Biochemist: Which surface of the target does the binder cover?

Structural biologist: A patch of helices and connecting loops on a monooxygenase from unclassified Paracoccaceae. The binder is a nanobody, numbered sequentially along its chain. Every structure and effect we discuss comes from computational prediction and assessment of the interface, not from measurement.

Biochemist: The target sequence is: MKKHFMCTHAFFDDDAKQAFEDASIGMTDRQIFEMMKGEKAEMLGHWRGNDDFFFCHWYAEDEDAIIDHLDKVGFNTLMNTLPNEMPIYMAHDKITDKTAEDMVKEN

The starting nanobody, our current lead, is: QVQLVESGGGLVQAGDSLRLSCAASGRTDSIFVLGWFRQAPGKERERVASIFWDDDEADYADSVKGRFTISRDNAKRTLYLQMNTLKPEDTAVYYCAANDGRFRIYWGQGTQVTVSS

The predicted pose of the binder on its target:
Amino acid sequence: MKKHFMCTHAFFDDDAKQAFEDASIGMTDRQIFEMMKGEKAEMLGHWRGNDDFFFCHWYAEDEDAIIDHLDKVGFNTLMNTLPNEMPIYMAHDKITDKTAEDMVKEN
Amino acid sequence: QVQLVESGGGLVQAGDSLRLSCAASGRTDSIFVLGWFRQAPGKERERVASIFWDDDEADYADSVKGRFTISRDNAKRTLYLQMNTLKPEDTAVYYCAANDGRFRIYWGQGTQVTVSS
């Protein structure tokens, strides 16, 4: 059963940040989401500003499934990742009519 | 370790057509996405078109939709860009690029396309 995670990604240094930005130049969101799609873990959201950290929403079996996929795509050479399980997930484009209590009980 | 070499650039008149080619060599079995980019003098490099290695699904910049067509021949390890109805604003150095499934990008050396009015 897959669960929702918020992952915080922190670049090791400015060189790692630049390498990430260079490798992602010109990739569309479709291409990025296809790269981040695996059997046990898939990325559902990506939020990145100008700082040395950013956030991704993952839907995965567990934290190890996320870290394994990130290793496969090369993230772990550029950044540390801290997954946090989020048993309460609500998104405006994904209305479920469930309460937060309902969501906690399902996990 | 993917090497990319572009060819087919040149000087043409507005309204003409050109076809660019990009030969890929090395570890081409790792390629996830192939693309064409361009950079005009004093401007940032921009994506023109891209295509999945294993799928015919392609994406185009709005400025080239309906005029340019990206295609590939995996057996020949070659990426193409058919450029029709060229305009002076298409003048740029065109680069072939490959993204692998490990978040790495490889660039060709570029080929100049100049469209005179």

The first candidate is D59E in CDR2, where the aspartate rests against target T28. Is the substitution predicted to improve or spoil binding?

Structural biologist: Seemingly neither, so the starting design stays. The longer glutamate keeps T28 and reaches target R30 to form a salt bridge, which apparently adds little.

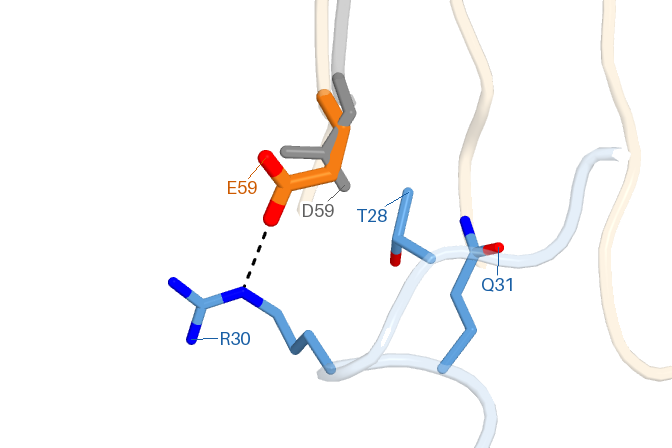
D59E beside target T28, R30 and Q31, with the old side chain gray, the new one orange and target residues blue. These views use one predicted model apiece and draw its polar contacts as dashes; only those that persist from model to model count as bonds in the text.

Biochemist: In CDR3, G101 grazes target M35, K72 and V73, while F103 nestles among target F20, A23, S24, M35 and F75. If the current lead acquires G101T and F103L, which way would predicted binding move?

Structural biologist: Probably nowhere. Threonine skims K72 and V73, and leucine keeps all the phenylalanine's partners except S24. Another hydrophobic side chain may suffice in this greasy pocket, though the paired substitutions could mask each other.

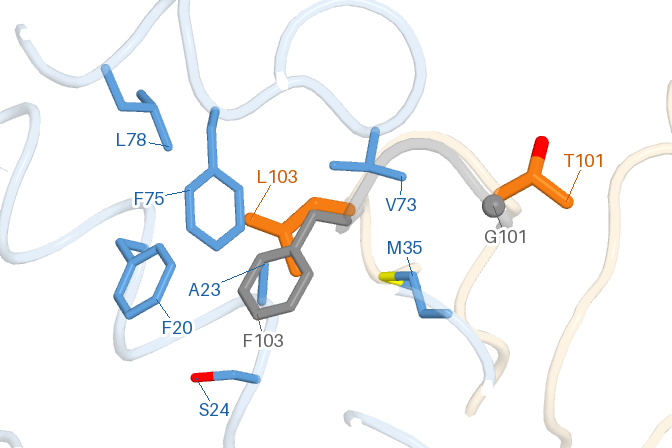
F103L and G101T with target F20, A23, M35, V73 and F75.

Biochemist: F32 in CDR1 lies against target E34 and M35. I claim the F32V variant and the current lead are predicted to bind about equally. True or false?

Structural biologist: False; the variant is predicted to bind worse, and it has no reliable placement on the target. Valine is probably too short to cover the methionine as the ring does.

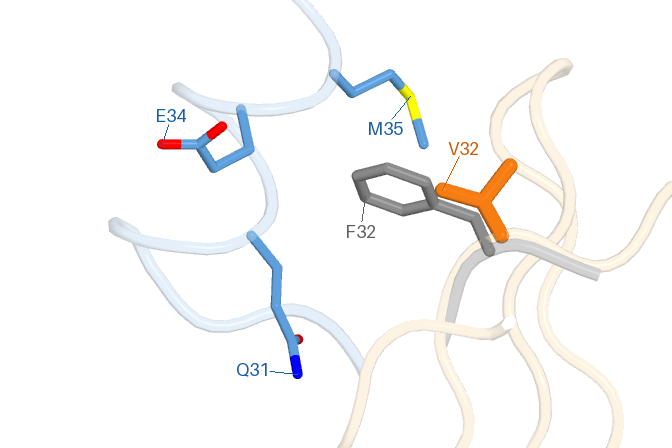
F32V near target Q31, E34 and M35.

Biochemist: E57 in CDR2 leans on target R30 and forms a salt bridge with it. Does E57N tend to help or harm predicted binding?

Structural biologist: It seems to do neither. The neutral asparagine only brushes R30, which suggests the salt bridge is dispensable.

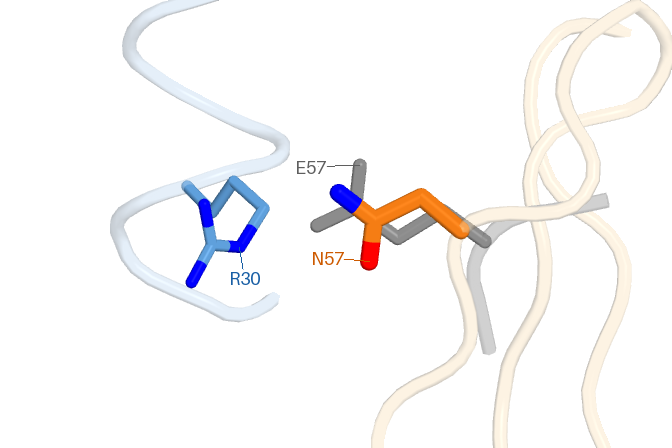
E57N beside target R30.

Biochemist: N99 in CDR3 hydrogen-bonds to the backbone of target A23 and contacts target M27. Suppose the current lead takes N99K. Where does modelled binding go?

Structural biologist: Sharply downward, most likely. No dependable pose emerges. A long, flexible, charged side chain may be unable to keep the backbone bond while sitting beside a methionine.

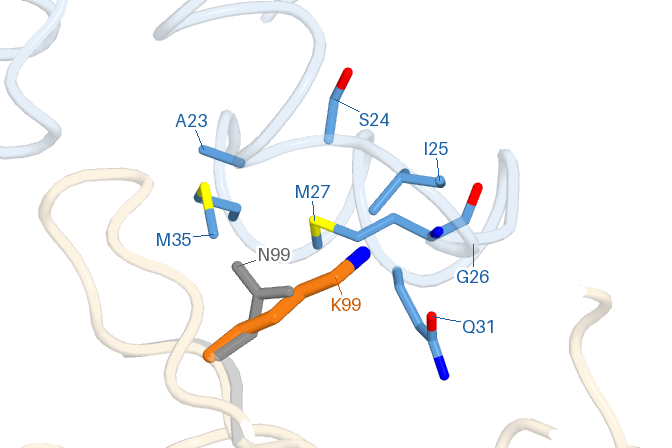
N99K overlaid on the earlier design's pose, with target A23, I25 and M27.

Biochemist: F52 in CDR2 spans target R30, Q31 and E34. True or false: F52L leaves predicted binding about the same?

Structural biologist: False; it is predicted to be weaker, and the pose becomes uncertain. Leucine stays hydrophobic but lacks the flat face that presumably suits those long target side chains.

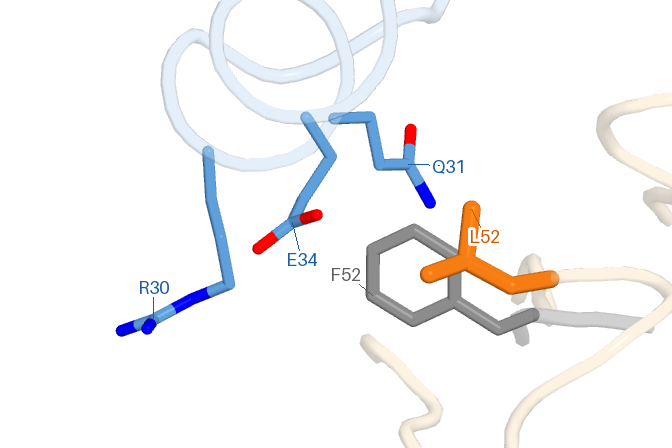
F52L with target R30, Q31 and E34.

Biochemist: S50, also in CDR2, hydrogen-bonds to target Q31. Would you expect S50Y to improve binding or spoil it?

Structural biologist: To spoil it. The model cannot place this candidate with confidence. Tyrosine has a hydroxyl too, but at the end of a large ring, probably out of position for Q31.

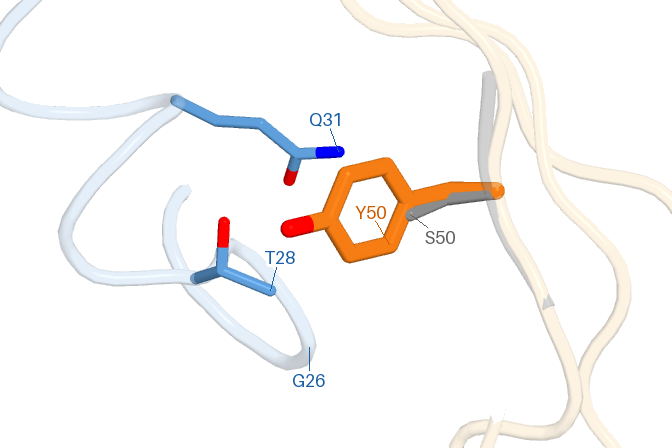
S50Y overlaid on the earlier design's pose, with target G26, T28 and Q31.

Biochemist: And if that serine, with its bond to target Q31, undergoes S50L, which direction does computed binding take?

Structural biologist: Downward, most likely, again without a trustworthy pose. Leucine cannot hydrogen-bond through its side chain, and may crowd the glutamine as well.

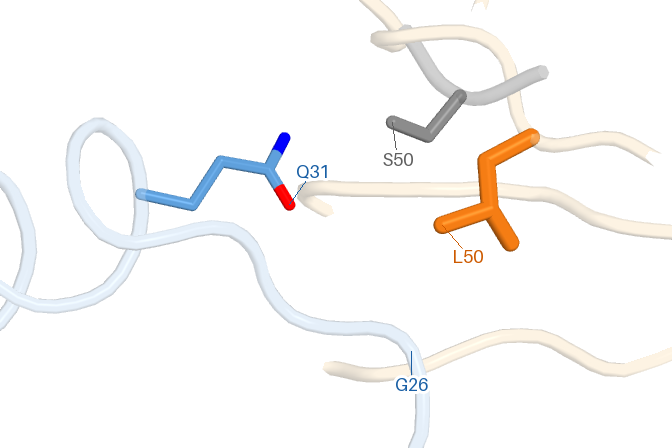
S50L near target G26 and Q31.

Biochemist: Back to F103, in the pocket around target F20, M35 and F75. My claim is that F103P matches the current lead in predicted binding. Is that true?

Structural biologist: No; it is predicted to bind far worse, with no settled pose. Proline would leave much of the pocket empty and constrain the CDR3 backbone, whereas the leucine seen earlier still reaches in.

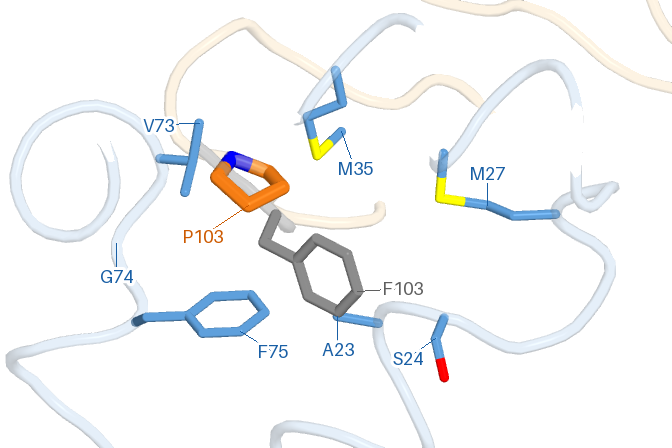
F103P overlaid on the earlier design's pose, with target A23, M35, V73 and F75.

Biochemist: S50T also replaces the serine that bonds to target Q31. Does it tend to improve or spoil modelled binding?

Structural biologist: It tends to spoil it, leaving the pose in doubt. Threonine keeps the hydroxyl and adds only a methyl. Taken with tyrosine and leucine, that suggests little room for anything larger than serine.

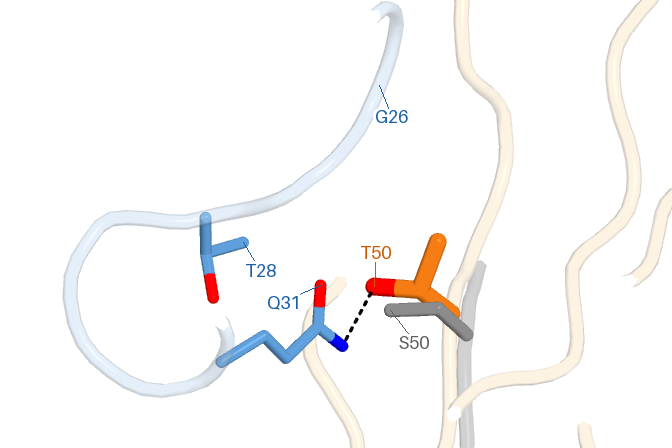
S50T with target G26, T28 and Q31.

Biochemist: Imagine the current lead with F32G, at the ring that covers target E34 and M35. Which way does predicted binding move?

Structural biologist: Most likely down, and no convincing complex forms. Glycine removes the side chain altogether. As with valine, lost coverage of the target helix is the likely cause.

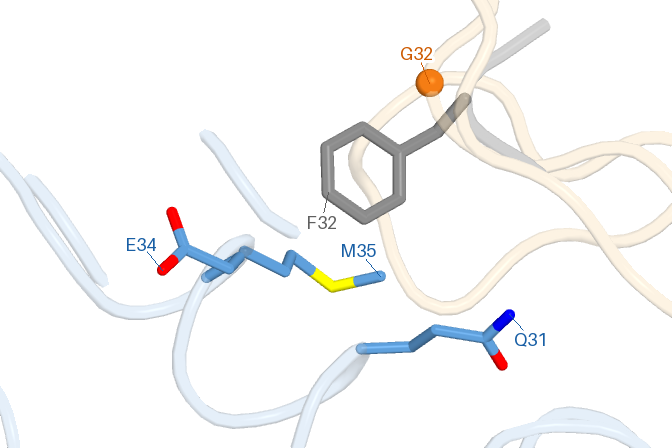
F32G beside target Q31, E34 and M35.

Biochemist: V33 in CDR1 sits against target Q31. Claim: V33Y and the current lead have about equal predicted binding. True or false?

Structural biologist: False; the variant comes out weaker in the prediction, with an unreliable pose. Binder S50 and F52 also surround Q31, so a tyrosine probably has nowhere to fit.

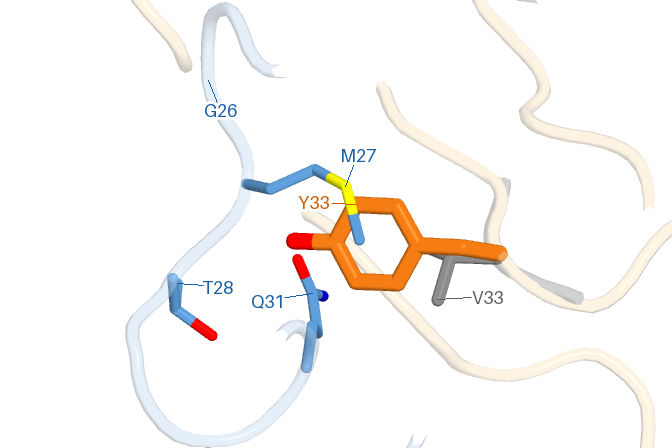
V33Y overlaid on the earlier design's pose, with target G26, M27, T28 and Q31.

Biochemist: What about F52N, at the ring lying across target R30, Q31 and E34? Is that predicted to help or hurt?

Structural biologist: To hurt. Its placement is uncertain too. Those partners are polar, yet a small polar side chain does not serve, so broad contact with their carbon chains likely matters more.

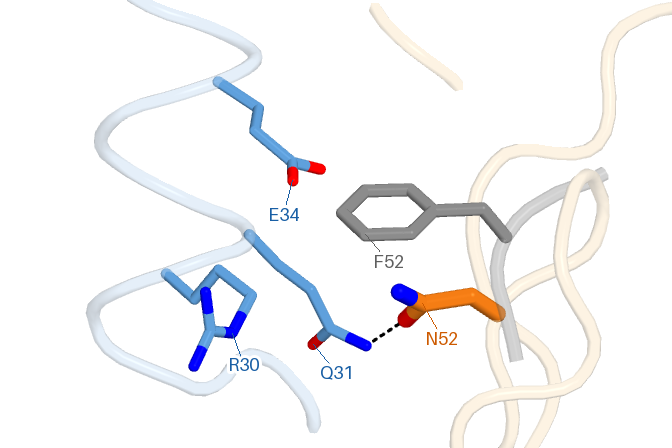
F52N near target R30, Q31 and E34.

Biochemist: D100 in CDR3 makes only glancing contact with target M35. If the current lead acquires D100T, where is binding expected to go?

Structural biologist: Upward, most likely, and this candidate becomes the current lead. Threonine touches M35 just as lightly, so the contacts don't explain the gain. Removing a charge or altering the loop's shape might contribute.

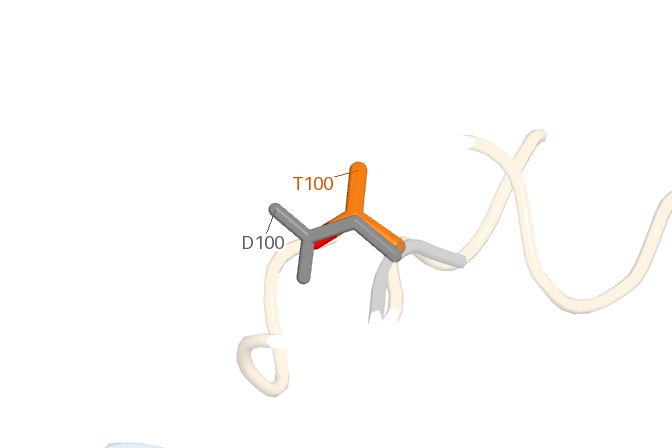
D100T, with no target residue close enough to be drawn.

Biochemist: N99 still bonds to the target's A23 backbone and contacts its M27. True or false: adding N99H leaves predicted binding about equal?

Structural biologist: False; the variant is predicted to bind far better, and takes over as the current lead. Histidine keeps both contacts and adds a hydrogen bond to the backbone of target I25. Elsewhere, binder W107 settles against I25, while binder F103 loses a contact with target I32. Unlike lysine, a compact ring can probably hold its polar atoms toward the backbone while lying against the methionine.

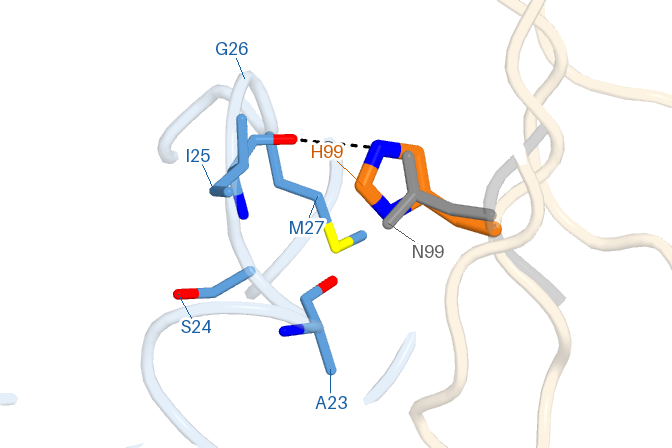
N99H with target A23, S24, I25, G26 and M27.

Biochemist: In this lead, F103 contacts target F20, A23, S24, M35 and F75, and has a backbone-to-backbone hydrogen bond with target V73. Does F103W tend to improve or spoil predicted binding?

Structural biologist: It tends to improve it, so it joins the current lead. Tryptophan keeps all that, reaches target I32 and M36, and hydrogen-bonds to the F20 backbone, although binder F32 loses touch with target M27. The larger ring seems to fill the pocket more fully, with an NH that phenylalanine and leucine lack.

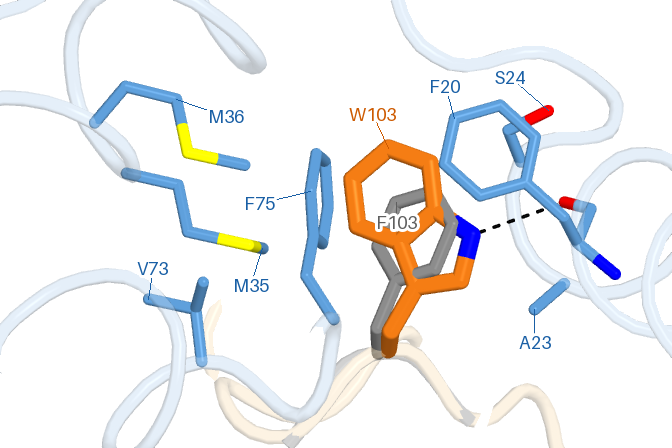
F103W among target F20, A23, M35, M36, V73 and F75.

Biochemist: E57 now simply rests against target R30. With E57D, which direction would modelled binding move?

Structural biologist: Probably none; it stays flat, and the lead keeps its glutamate. The shorter aspartate hardly reaches R30. As with asparagine, loosening this contact appears to cost little.

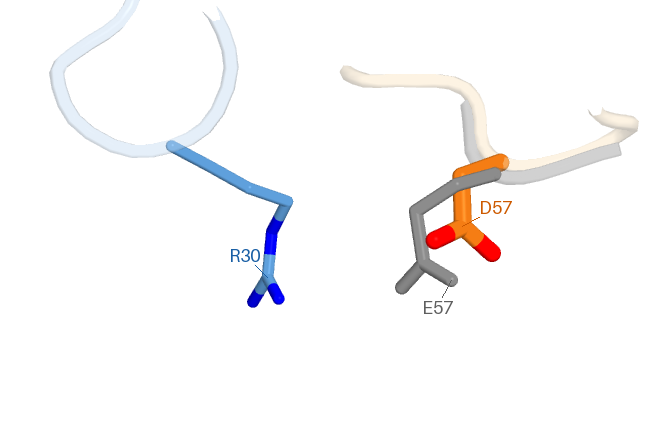
E57D beside target R30.

Biochemist: F52 lies across target R30, Q31 and E34, and G101 skims target M35, K72 and V73. I claim that F52V with G101S is predicted to bind about as well as the current lead. True or false?

Structural biologist: False; the prediction is weaker binding. Valine loses R30 and only grazes Q31 and E34, while serine keeps the glycine's light contacts. Binder F32 regains target M27 and binder R102 bonds to the target's D71 backbone, but binder W107 leaves target I25, and binder D55 approaches the like-charged target E34. The earlier substitutions at 52 make the lost ring my suspect, though this pair doesn't isolate it.

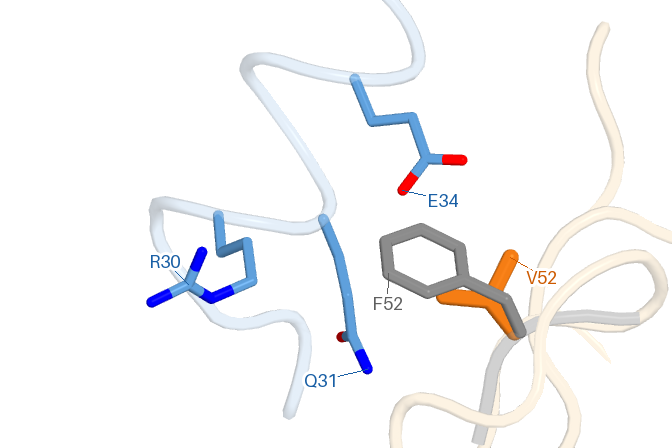
F52V with target R30, Q31 and E34.

Biochemist: In CDR3, R104 brushes target A23 and I105 rests against it. Are R104Q and I105L together expected to improve or spoil binding?

Structural biologist: To improve it, so both enter the current lead. Each meets A23 much as before, while binder W103 gains contact with target M27. The loop may seat differently, but the contacts offer little explanation, and neither substitution can be credited alone.

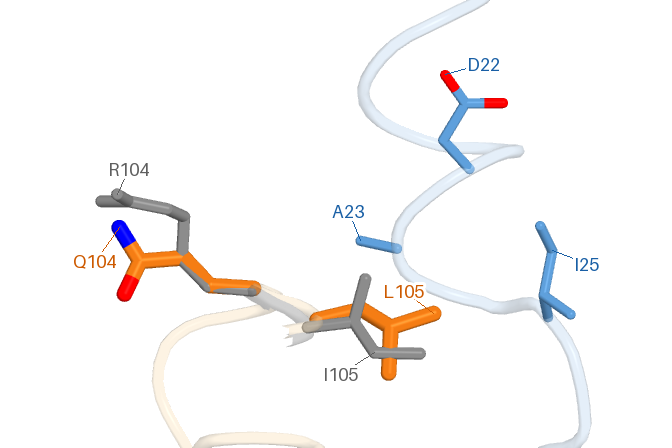
R104Q and I105L near target D22, A23 and I25.

Biochemist: Which design comes out best overall?

Structural biologist: That last candidate, carrying N99H, D100T, F103W, R104Q and I105L, all in CDR3. It is predicted to bind far better than the start, with a confidently modelled interface.

Its sequence is: QVQLVESGGGLVQAGDSLRLSCAASGRTDSIFVLGWFRQAPGKERERVASIFWDDDEADYADSVKGRFTISRDNAKRTLYLQMNTLKPEDTAVYYCAAHTGRWQLYWGQGTQVTVSS

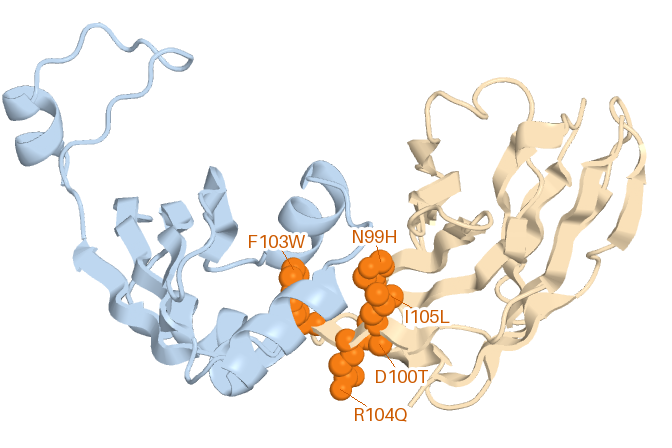
The whole final complex, with the target pale blue, the binder pale orange and side chains that differ from the start as orange spheres.

Biochemist: So what does this target want from a binder?

Structural biologist: The predictions favor a large hydrophobic side chain at binder 103, with tryptophan the best of those tried, filling the pocket around target F20, I32, M35, M36 and F75. At binder 99 they favor histidine, which in the final model lies against target M27 and bonds to the I25 backbone. They also favor threonine over aspartate at 100 and the pairing of Q104 with L105, for less clear reasons.

Along the target helix carrying R30, Q31, E34 and M35, they favor keeping the binder's aromatic rings at 32 and 52, with the small V33 and hydrogen-bonding S50 beside Q31. Salt bridges to target R30 from binder 57 or 59 appear optional. The changes they disfavor are shrinking either of those rings, enlarging 33 or 50, and putting lysine at 99 or proline at 103.